Student: The target is a TPR domain protein from Acaryochloris marina.

Target sequence: MSGCAVLTLAVCDAPSSVASTQSIEITEQIQSNISEYDLFNRALRKYEQGDYKGAIADFDQAIALNPQNVMAYIHRGFTYDDMKEYSKAIADFDRAIALNPELPAAYGGRSATYFSLDNTSQAKQDLETAAKLLKEQGEQAKYQAMLDILDYL

Starting binder: MKKKKYKFKGMNKKERKLAEKYESIAFIMTLIRLLKKLLKRGKKDDPKTRKRRSELLGKLEEAYKEIKQ

The predicted pose of the binder on its target:
């Protein structure tokens, strides 16, 4: 029973750990088989526990396995924003937007960071873009929720 | 007749379903984050607006909890 089948890239070289025990062999197989997916989910769990640095490390690994993982950029951006690393958060949202310019969450995330920076003009522009996308996509419930937020600004 | 966007092209059914799940998670978190920042800043807002936003935040936090499972 190996989890190898779920890896997007089958790079199974030894993870450079040196101790020679049973747990090291199991660790090597588990490390070799961990998917971008499992890394992303583990990052989300660490984020919710307040382990922001651990979440960043796991998002970094997910991105290394798949540099097109738009969600990893968005969620790393959230994590940087909570750490008050606003420039890094914006860079991640910018990357997510470059990869998929039709994803409302990326604009919403960038808006929240601009709001923390007291850049209300940019924050409002990003929220309006998110709302426009939601309307165009037929996401009526999400669109209404975004309108409720826009009323405040 | 809503516009249809082809953001899942080239994905199998399982990959699409999962991408949709992660997109929903990201969106819910975005709303939660925005509402928390607005509520923190908007202590002086009219009570009705503040109440509506607080109620929405509660609903969104519950939805986030459910979709994570």
């Amino acid at each position: 029973m190996s989890g190898c089948a779920v890896l997007t890239l089958a790079v199974c070289d030894a993870p450079s750990s040196v101790a020679s025990t049973q747990s090291i062999e199991i660790t090597e197989q588990i490390q070799s088989n961990i998917s971008e997916y499992d890394l992303f989910n583990r990052a989300l769990r660490k984020y919710e526990q307040g382990d922001y640095k651990g979440a960043i490390a796991d998002f970094d690994q997910a991105i290394a396995l798949n540099p097109q993982n738009v969600m990893a950029y968005i969620h790393r951006g959230f994590t940087y924003d909570d750490m008050k690393e606003y420039s890094k958060a914006i860079a991640d949202f910018d990357r997510a937007i470059a990869l998929n310019p039709e994803l409302p969450a990326a604009y919403g995330g960038r808006s929240a960071t601009y709001f923390s920076l007291d850049n209300t003009s940019q924050a409002k522009q990003d929220l309006e873009t998110a709302a426009k996308l939601l309307k165009e996509q037929g996401e009526q419930a999400k669109y209404q929720a975004m309108l409720d937020i826009l009323d405040y600004l | 007749m809503k516009k249809k966007k082809y953001k899942f092209k080239g994905m199998n059914k399982k990959e699409r379903k999962l991408a949709e799940k992660y997109e929903s998670i990201a969106f819910i978190m975005t709303l939660i984050r925005l509402l928390k920042k607005l509520l923190k800043r908007g202590k002086k807002d009219d009570p009705k607006t503040r109440k509506r936003r607080s109620e929405l935040l509660g609903k969104l936090e519950e939805a986030y909890k459910e979709i994570k499972q």

All structures and binding outcomes here are computed rather than measured.

Would a variant with the binder's Gly42 to Phe outcompete the starting design for the target?

Tutor: Plausibly not; they are predicted to be evenly matched. Gly42 sits in a loop and only grazes target Tyr152. Phe adds a ring that rests against target Phe115, but a few contacts along the binder's second helix drop away, perhaps offsetting the gain. The starting design remains the running best.

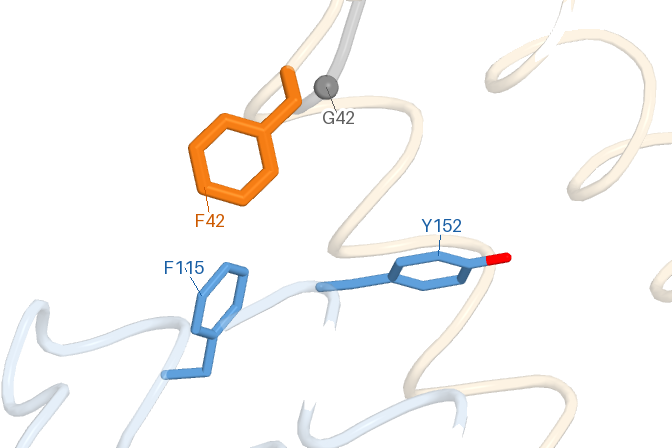
Gly42 to Phe near target Phe115 and Tyr152, with the old residue in gray, the new in orange and the target's residues in blue. These views use one predicted model apiece and draw its polar contacts as dashes; the text goes by what most predictions agree on, which may be fewer bonds.

Student: Tell me whether Tyr22 to Gln, Thr30 to Ile, Arg33 to His and Asp45 to Ser together affect binding.

Tutor: They seem to: predicted binding weakens. Arg33, in the second helix, forms salt bridges with target Asp81 and Asp82, which the shorter, mostly neutral His does not reproduce. Gln22 covers less of the target than Tyr did, and Ser45 gives up a loop's hydrogen bond to target Tyr152. Ile30 gains contact with target Phe78, but the four effects cannot be separated.

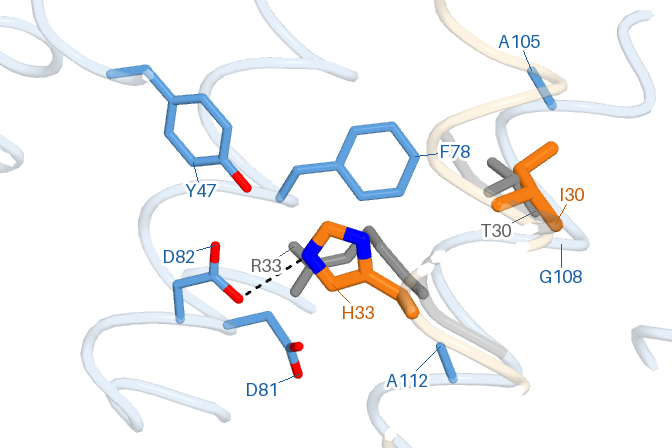
Arg33 to His and Thr30 to Ile, with target Tyr47, Phe78, Asp81, Asp82 and Ala105.

Student: Could Lys3 to Arg boost the binder's affinity?

Tutor: No, predicted binding stays level. Lys3, in the first helix, has no lasting contact with the target. Arg keeps the positive charge and merely brushes target Glu136.

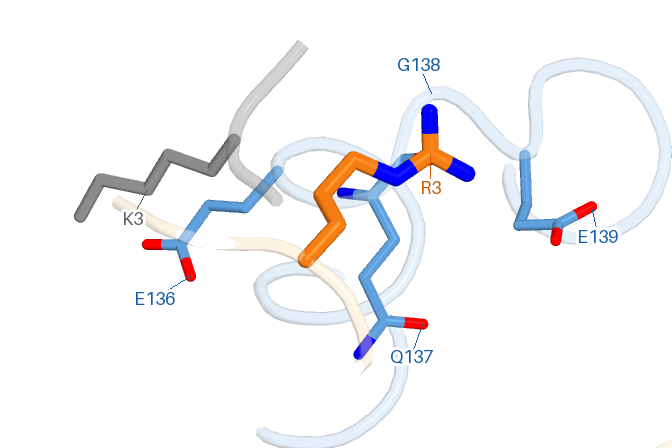
Lys3 to Arg near target Glu136 and Gln137, with the old binder laid onto the new pose.

Student: Does combining Lys5 to Arg, Thr30 to Asp, Arg33 to His and Arg53 to Tyr weaken binding?

Tutor: Yes, it is predicted to. His33 makes hydrogen bonds but again lacks the salt bridges. Asp30 puts a charge against target Phe78 and Gly108, where shedding water may cost more than its new backbone hydrogen bond repays. Tyr53 preserves Arg's contacts from the third helix, and Arg5 hardly reaches the target.

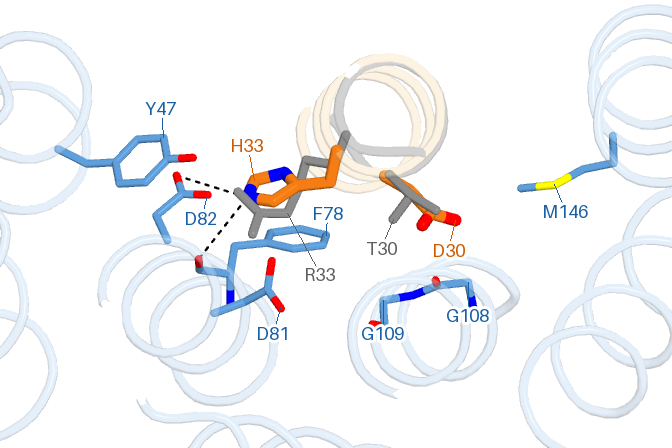
Arg33 to His and Thr30 to Asp, with target Phe78, Asp81, Asp82, Gly108 and Gly109.

Student: Would the Lys37 to Val variant outcompete the running best?

Tutor: Plausibly not; the predictions put them about level. In the second helix, Lys37 pairs with target Asp81, hydrogen-bonds to Ser116 and lies against Ala112 and Phe115. Val keeps only Phe115, which binder Leu34 now also meets. The polar links may be worth little, or the nonpolar contact may compensate.

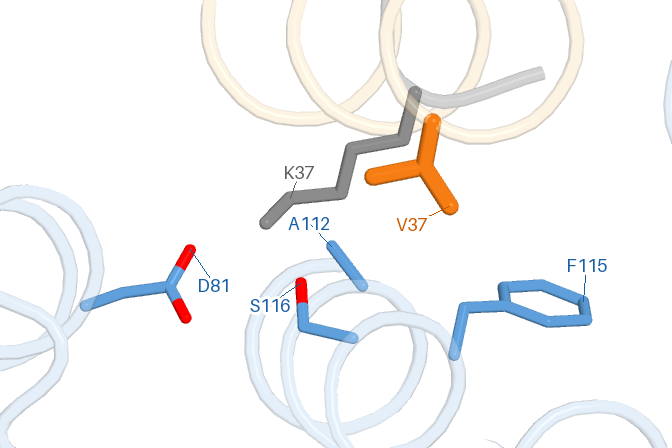
Lys37 to Val, with target Asp81, Ala112, Phe115 and Ser116.

Student: Tell me whether Lys7 to Leu affects how the binder binds.

Tutor: It doesn't appear to in the predictions. Lys7, in the first helix, has no steady partner on the target. Leu reaches target Leu103, but that hydrophobic contact seems too peripheral to matter.

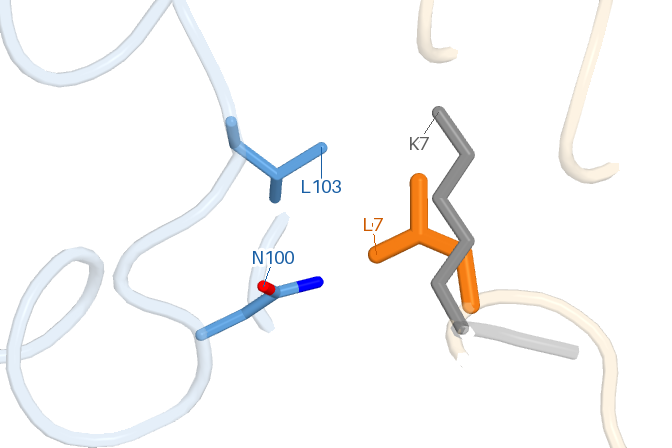
Lys7 to Leu, with target Asn100 and Leu103.

Student: Could Tyr22 to Leu, Glu23 to Leu, Leu31 to Thr and Arg52 to Lys boost affinity?

Tutor: No, they are expected to reduce it. Leu22 loses target Tyr37 and the hydrogen bond to Asn41, while Lys52, in the third helix, fails to keep Arg's salt bridge with target Asp148. Leu23 and Thr31 retain their partners, though small, polar Thr probably suits target Met146 and Ile149 less well.

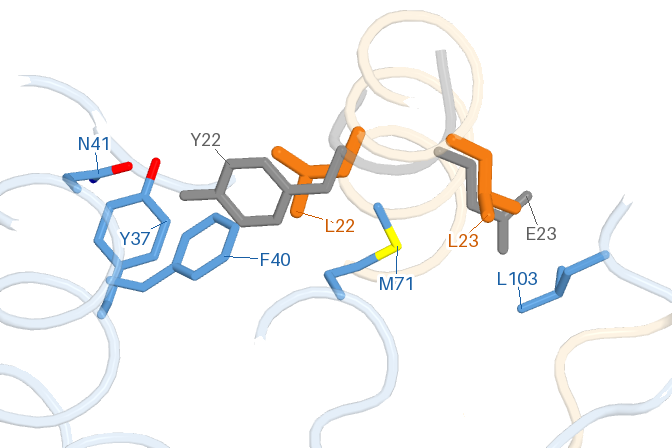
Tyr22 to Leu and Glu23 to Leu, with target Tyr37, Phe40, Asn41, Met71 and Leu103.

Student: Do Glu23 to Val, Ala26 to Asn, Leu31 to Ile and Gly42 to Phe weaken binding?

Tutor: Yes, and the predicted loss is large. Val23 no longer reaches target Leu103. Asn26 hydrogen-bonds to target His75, but binder Thr30 loses its bond to the backbone of target Ala105. Phe42 was neutral alone, so suspicion falls on the other three: Asn may crowd a spot suited to Ala, and branched Val and Ile may destabilize the second helix.

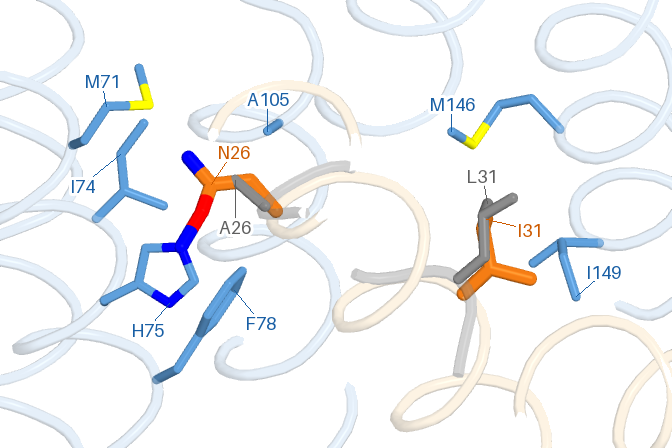
Ala26 to Asn and Leu31 to Ile, with target His75, Phe78, Met146 and Ile149.

Student: Would the Lys5 to Leu variant beat the running best to the target?

Tutor: Plausibly not; their modelled binding is about equal. Neither side chain makes a lasting target contact from this spot in the first helix, so the added hydrophobic surface has no partner.

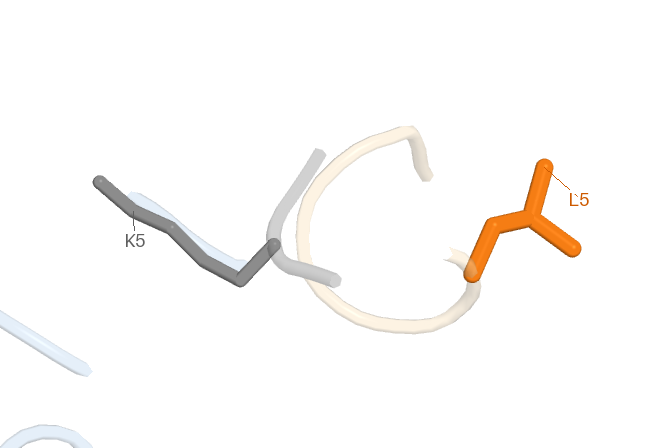
Lys5 to Leu, with the old binder laid onto the new pose and no target residue close enough to draw.

Student: Tell me whether Lys68 to Ser affects binding.

Tutor: It isn't predicted to. Lys68, at the end of the third helix, forms a salt bridge with target Glu48, which Ser scarcely reaches. An ion pair near a chain end may add little because water competes for both charges.

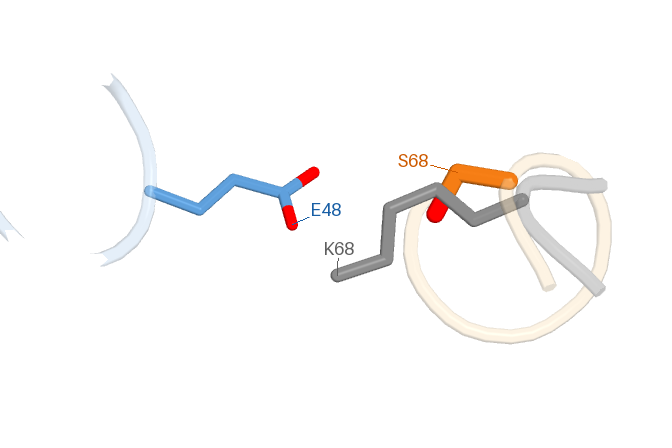
Lys68 to Ser, with target Glu48.

Student: Could Leu34 to Trp boost affinity?

Tutor: Yes, it is predicted to boost binding. Leu34, in the second helix, sits among target Ser111, Ala112, Leu127 and Ile149. Trp keeps those, extends to Phe115 and Leu153, and hydrogen-bonds to Ser111 and the backbone of Gly108. This pocket seems to welcome a larger ring bearing a hydrogen-bond donor, although the pose also shifts and alters contacts elsewhere. The Trp34 design becomes the running best.

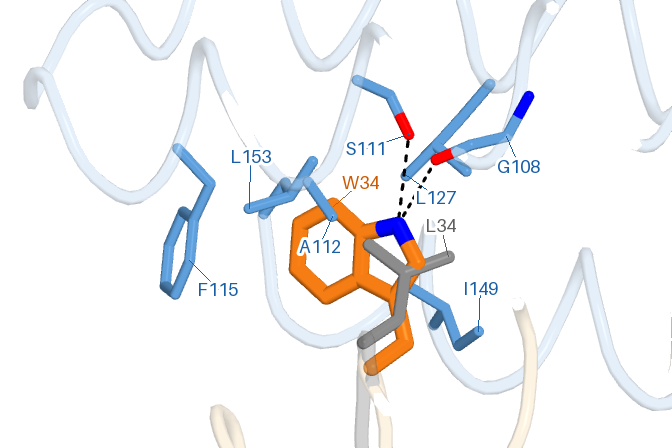
Leu34 to Trp, with target Gly108, Ser111, Phe115, Leu127, Ile149 and Leu153.

Student: On that design, does Lys3 to Leu weaken binding?

Tutor: No, computed binding looks unaffected. Neither residue holds on to the target. Along with the earlier Arg, this suggests that position 3 contributes little, charged or not.

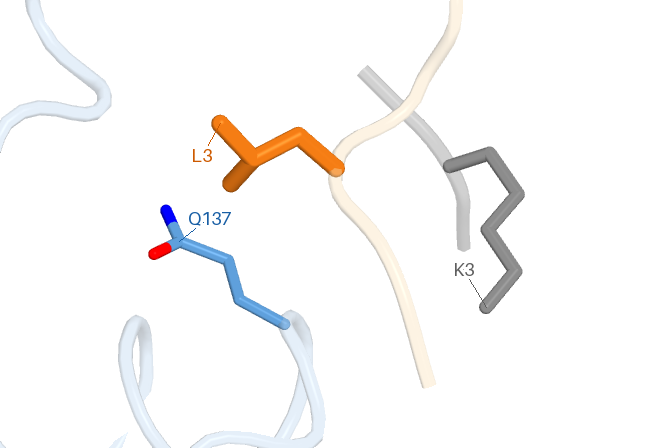
Lys3 to Leu near target Gln137, with the old binder laid onto the new pose.

Student: Would a variant with Tyr22 to Gln, Phe27 to Asn, Thr30 to Ile and Trp34 to Tyr outcompete the running best?

Tutor: Yes, the predictions suggest it would. All four lie in the second helix. Tyr34 stays in the pocket, hydrogen-bonding to both the side chain and backbone of target Ser111. Ile30 adds contact with target Phe78 and Gly109. It cannot make Thr's hydrogen bond to the backbone of target Ala105, but Asn27 now supplies one, while giving up Phe's contacts with Leu134 and Met146. Gln22 retains only target Met71.

Gln22 and Ile30 also appeared in a losing combination, so the accompanying edits seem to matter, and no single edit can take the credit. All four carry forward into the running best.

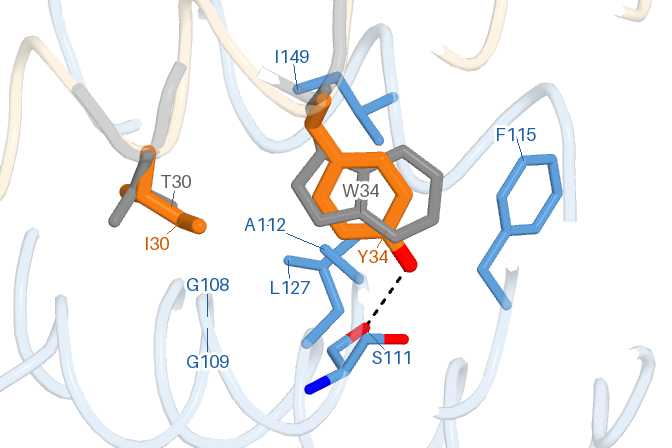
Trp34 to Tyr and Thr30 to Ile, with target Gly108, Gly109, Ser111, Phe115 and Ile149.

Student: Tell me whether Glu23 to Tyr, Lys37 to His, Arg41 to Leu and Gly42 to Val affect binding.

Tutor: They seem to: predicted binding weakens greatly. No reliable pose emerges, so there are no new contacts to explain it. Beforehand, Glu23 lies against target Met71 and Leu103, while Lys37 and Arg41 pair with target Asp81 and Asp118. Removing both positive charges may hurt, although Lys37 alone was replaceable earlier.

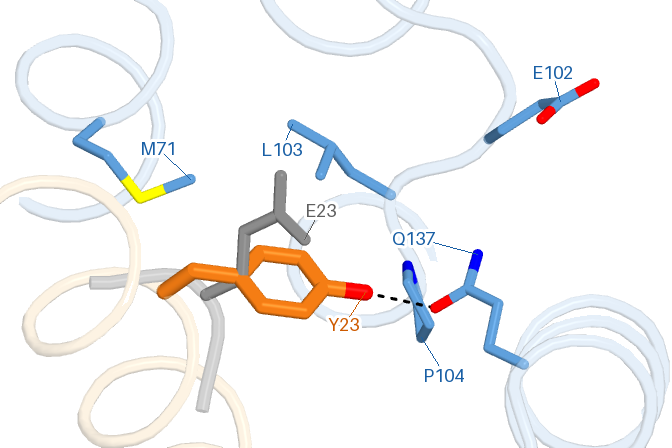
Glu23 to Tyr, with target Met71, Glu102, Leu103 and Pro104.

Student: Could Glu23 to Met, Asn27 to Gly, Ile30 to Tyr and Arg41 to Gln boost affinity?

Tutor: No, they are expected to reduce it sharply. Gly27 loses the hydrogen bond to target Ala105 and may loosen the helix. Gln41 loses the salt bridge with target Asp118, and Met23 lets go of target Leu103. Tyr30 reaches target Pro104 and Met146, but may be too bulky where the helices approach so closely.

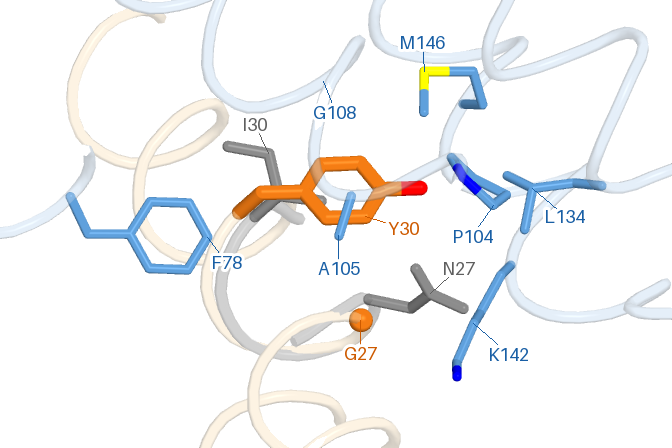
Ile30 to Tyr and Asn27 to Gly, with target Phe78, Pro104, Ala105, Lys142 and Met146.

Student: Do Lys3 to Phe, Arg33 to Gly, Leu38 to Lys and Arg53 to Gln weaken binding?

Tutor: Yes, predicted binding falls steeply. Gly33 loses Arg's whole network. Leu38 lies against target Phe115, Ile149 and Tyr152, a hydrophobic patch probably ill suited to Lys, which keeps only Tyr152. Gln53 gives up the salt bridge with target Asp148. Phe3 gains target Gln137, evidently too little to compensate.

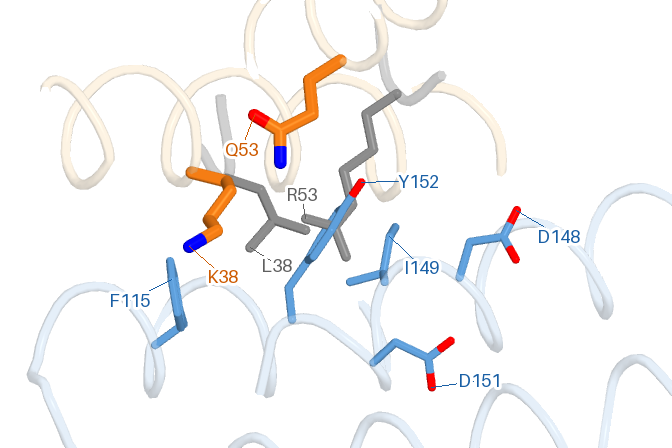
Leu38 to Lys and Arg53 to Gln, with target Phe115, Asp148, Ile149 and Tyr152.

Student: Would Arg33 to His alone outcompete the running best?

Tutor: No, it is predicted to lose. Arg33 bridges target Asp81 and Asp82, lies along Phe78, and hydrogen-bonds to Tyr47 and the Phe78 backbone. His makes hydrogen bonds to the two aspartates but loses the salt bridges and both aromatic partners. With the edit isolated, it is fair to infer that Arg's reach and charge matter.

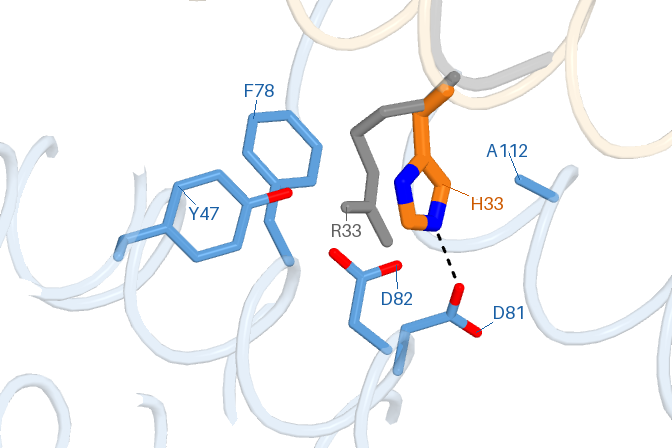
Arg33 to His, with target Tyr47, Phe78, Asp81 and Asp82.

Student: Tell me whether Ala63 to Glu affects binding.

Tutor: It doesn't appear to; predicted binding is about the same. Ala63, in the third helix, has no steady target partner. Glu forms a salt bridge with target Lys142, while binder Asn27 slips off target Pro104, and the two changes may cancel.

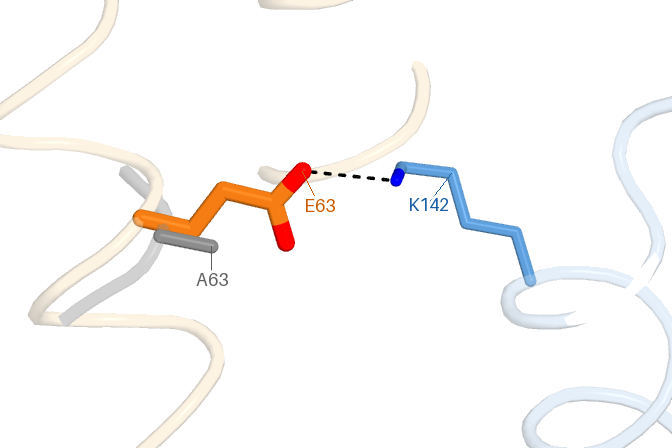
Ala63 to Glu, with target Lys142.

Student: Which design is best overall?

Tutor: The one carrying Tyr22 to Gln, Phe27 to Asn, Thr30 to Ile and Leu34 to Tyr, the last by way of Trp. It is predicted to bind far better than the start, with a confidently modelled interface.

Final binder: MKKKKYKFKGMNKKERKLAEKQESIANIMILIRYLKKLLKRGKKDDPKTRKRRSELLGKLEEAYKEIKQ

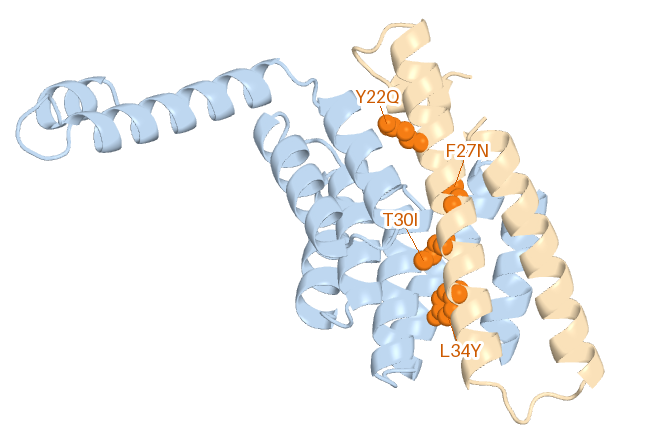
The final complex, with the target in pale blue, the binder in pale orange and side chains that differ from the start as orange spheres.

Student: What does this target want from a binder?

Tutor: The predictions favor an interface carried by the binder's second helix. The clearest evidence is for Arg33 against target Asp81 and Asp82, and for an aromatic hydrogen-bond donor at position 34, in the pocket around target Ser111. Trp helps there alone, and Tyr works in combination. That combination also has hydrophobic Ile30 beside target Phe78 and polar Asn27 bonding to the backbone of target Ala105.

Less directly, they favor keeping hydrophobic Leu31 and Leu38, small Ala26, Glu23, and the arginines at 41, 52 and 53 that face target Asp118 and Asp148. These were changed only in losing combinations, so their individual worth is uncertain.

The predictions argue against shortening Arg33 and, more tentatively, against Gly at 27, Asp or Tyr at 30, and Lys at 38. Single edits in the first helix, or salt bridges gained or lost at positions 63 and 68, leave predicted binding about where it was.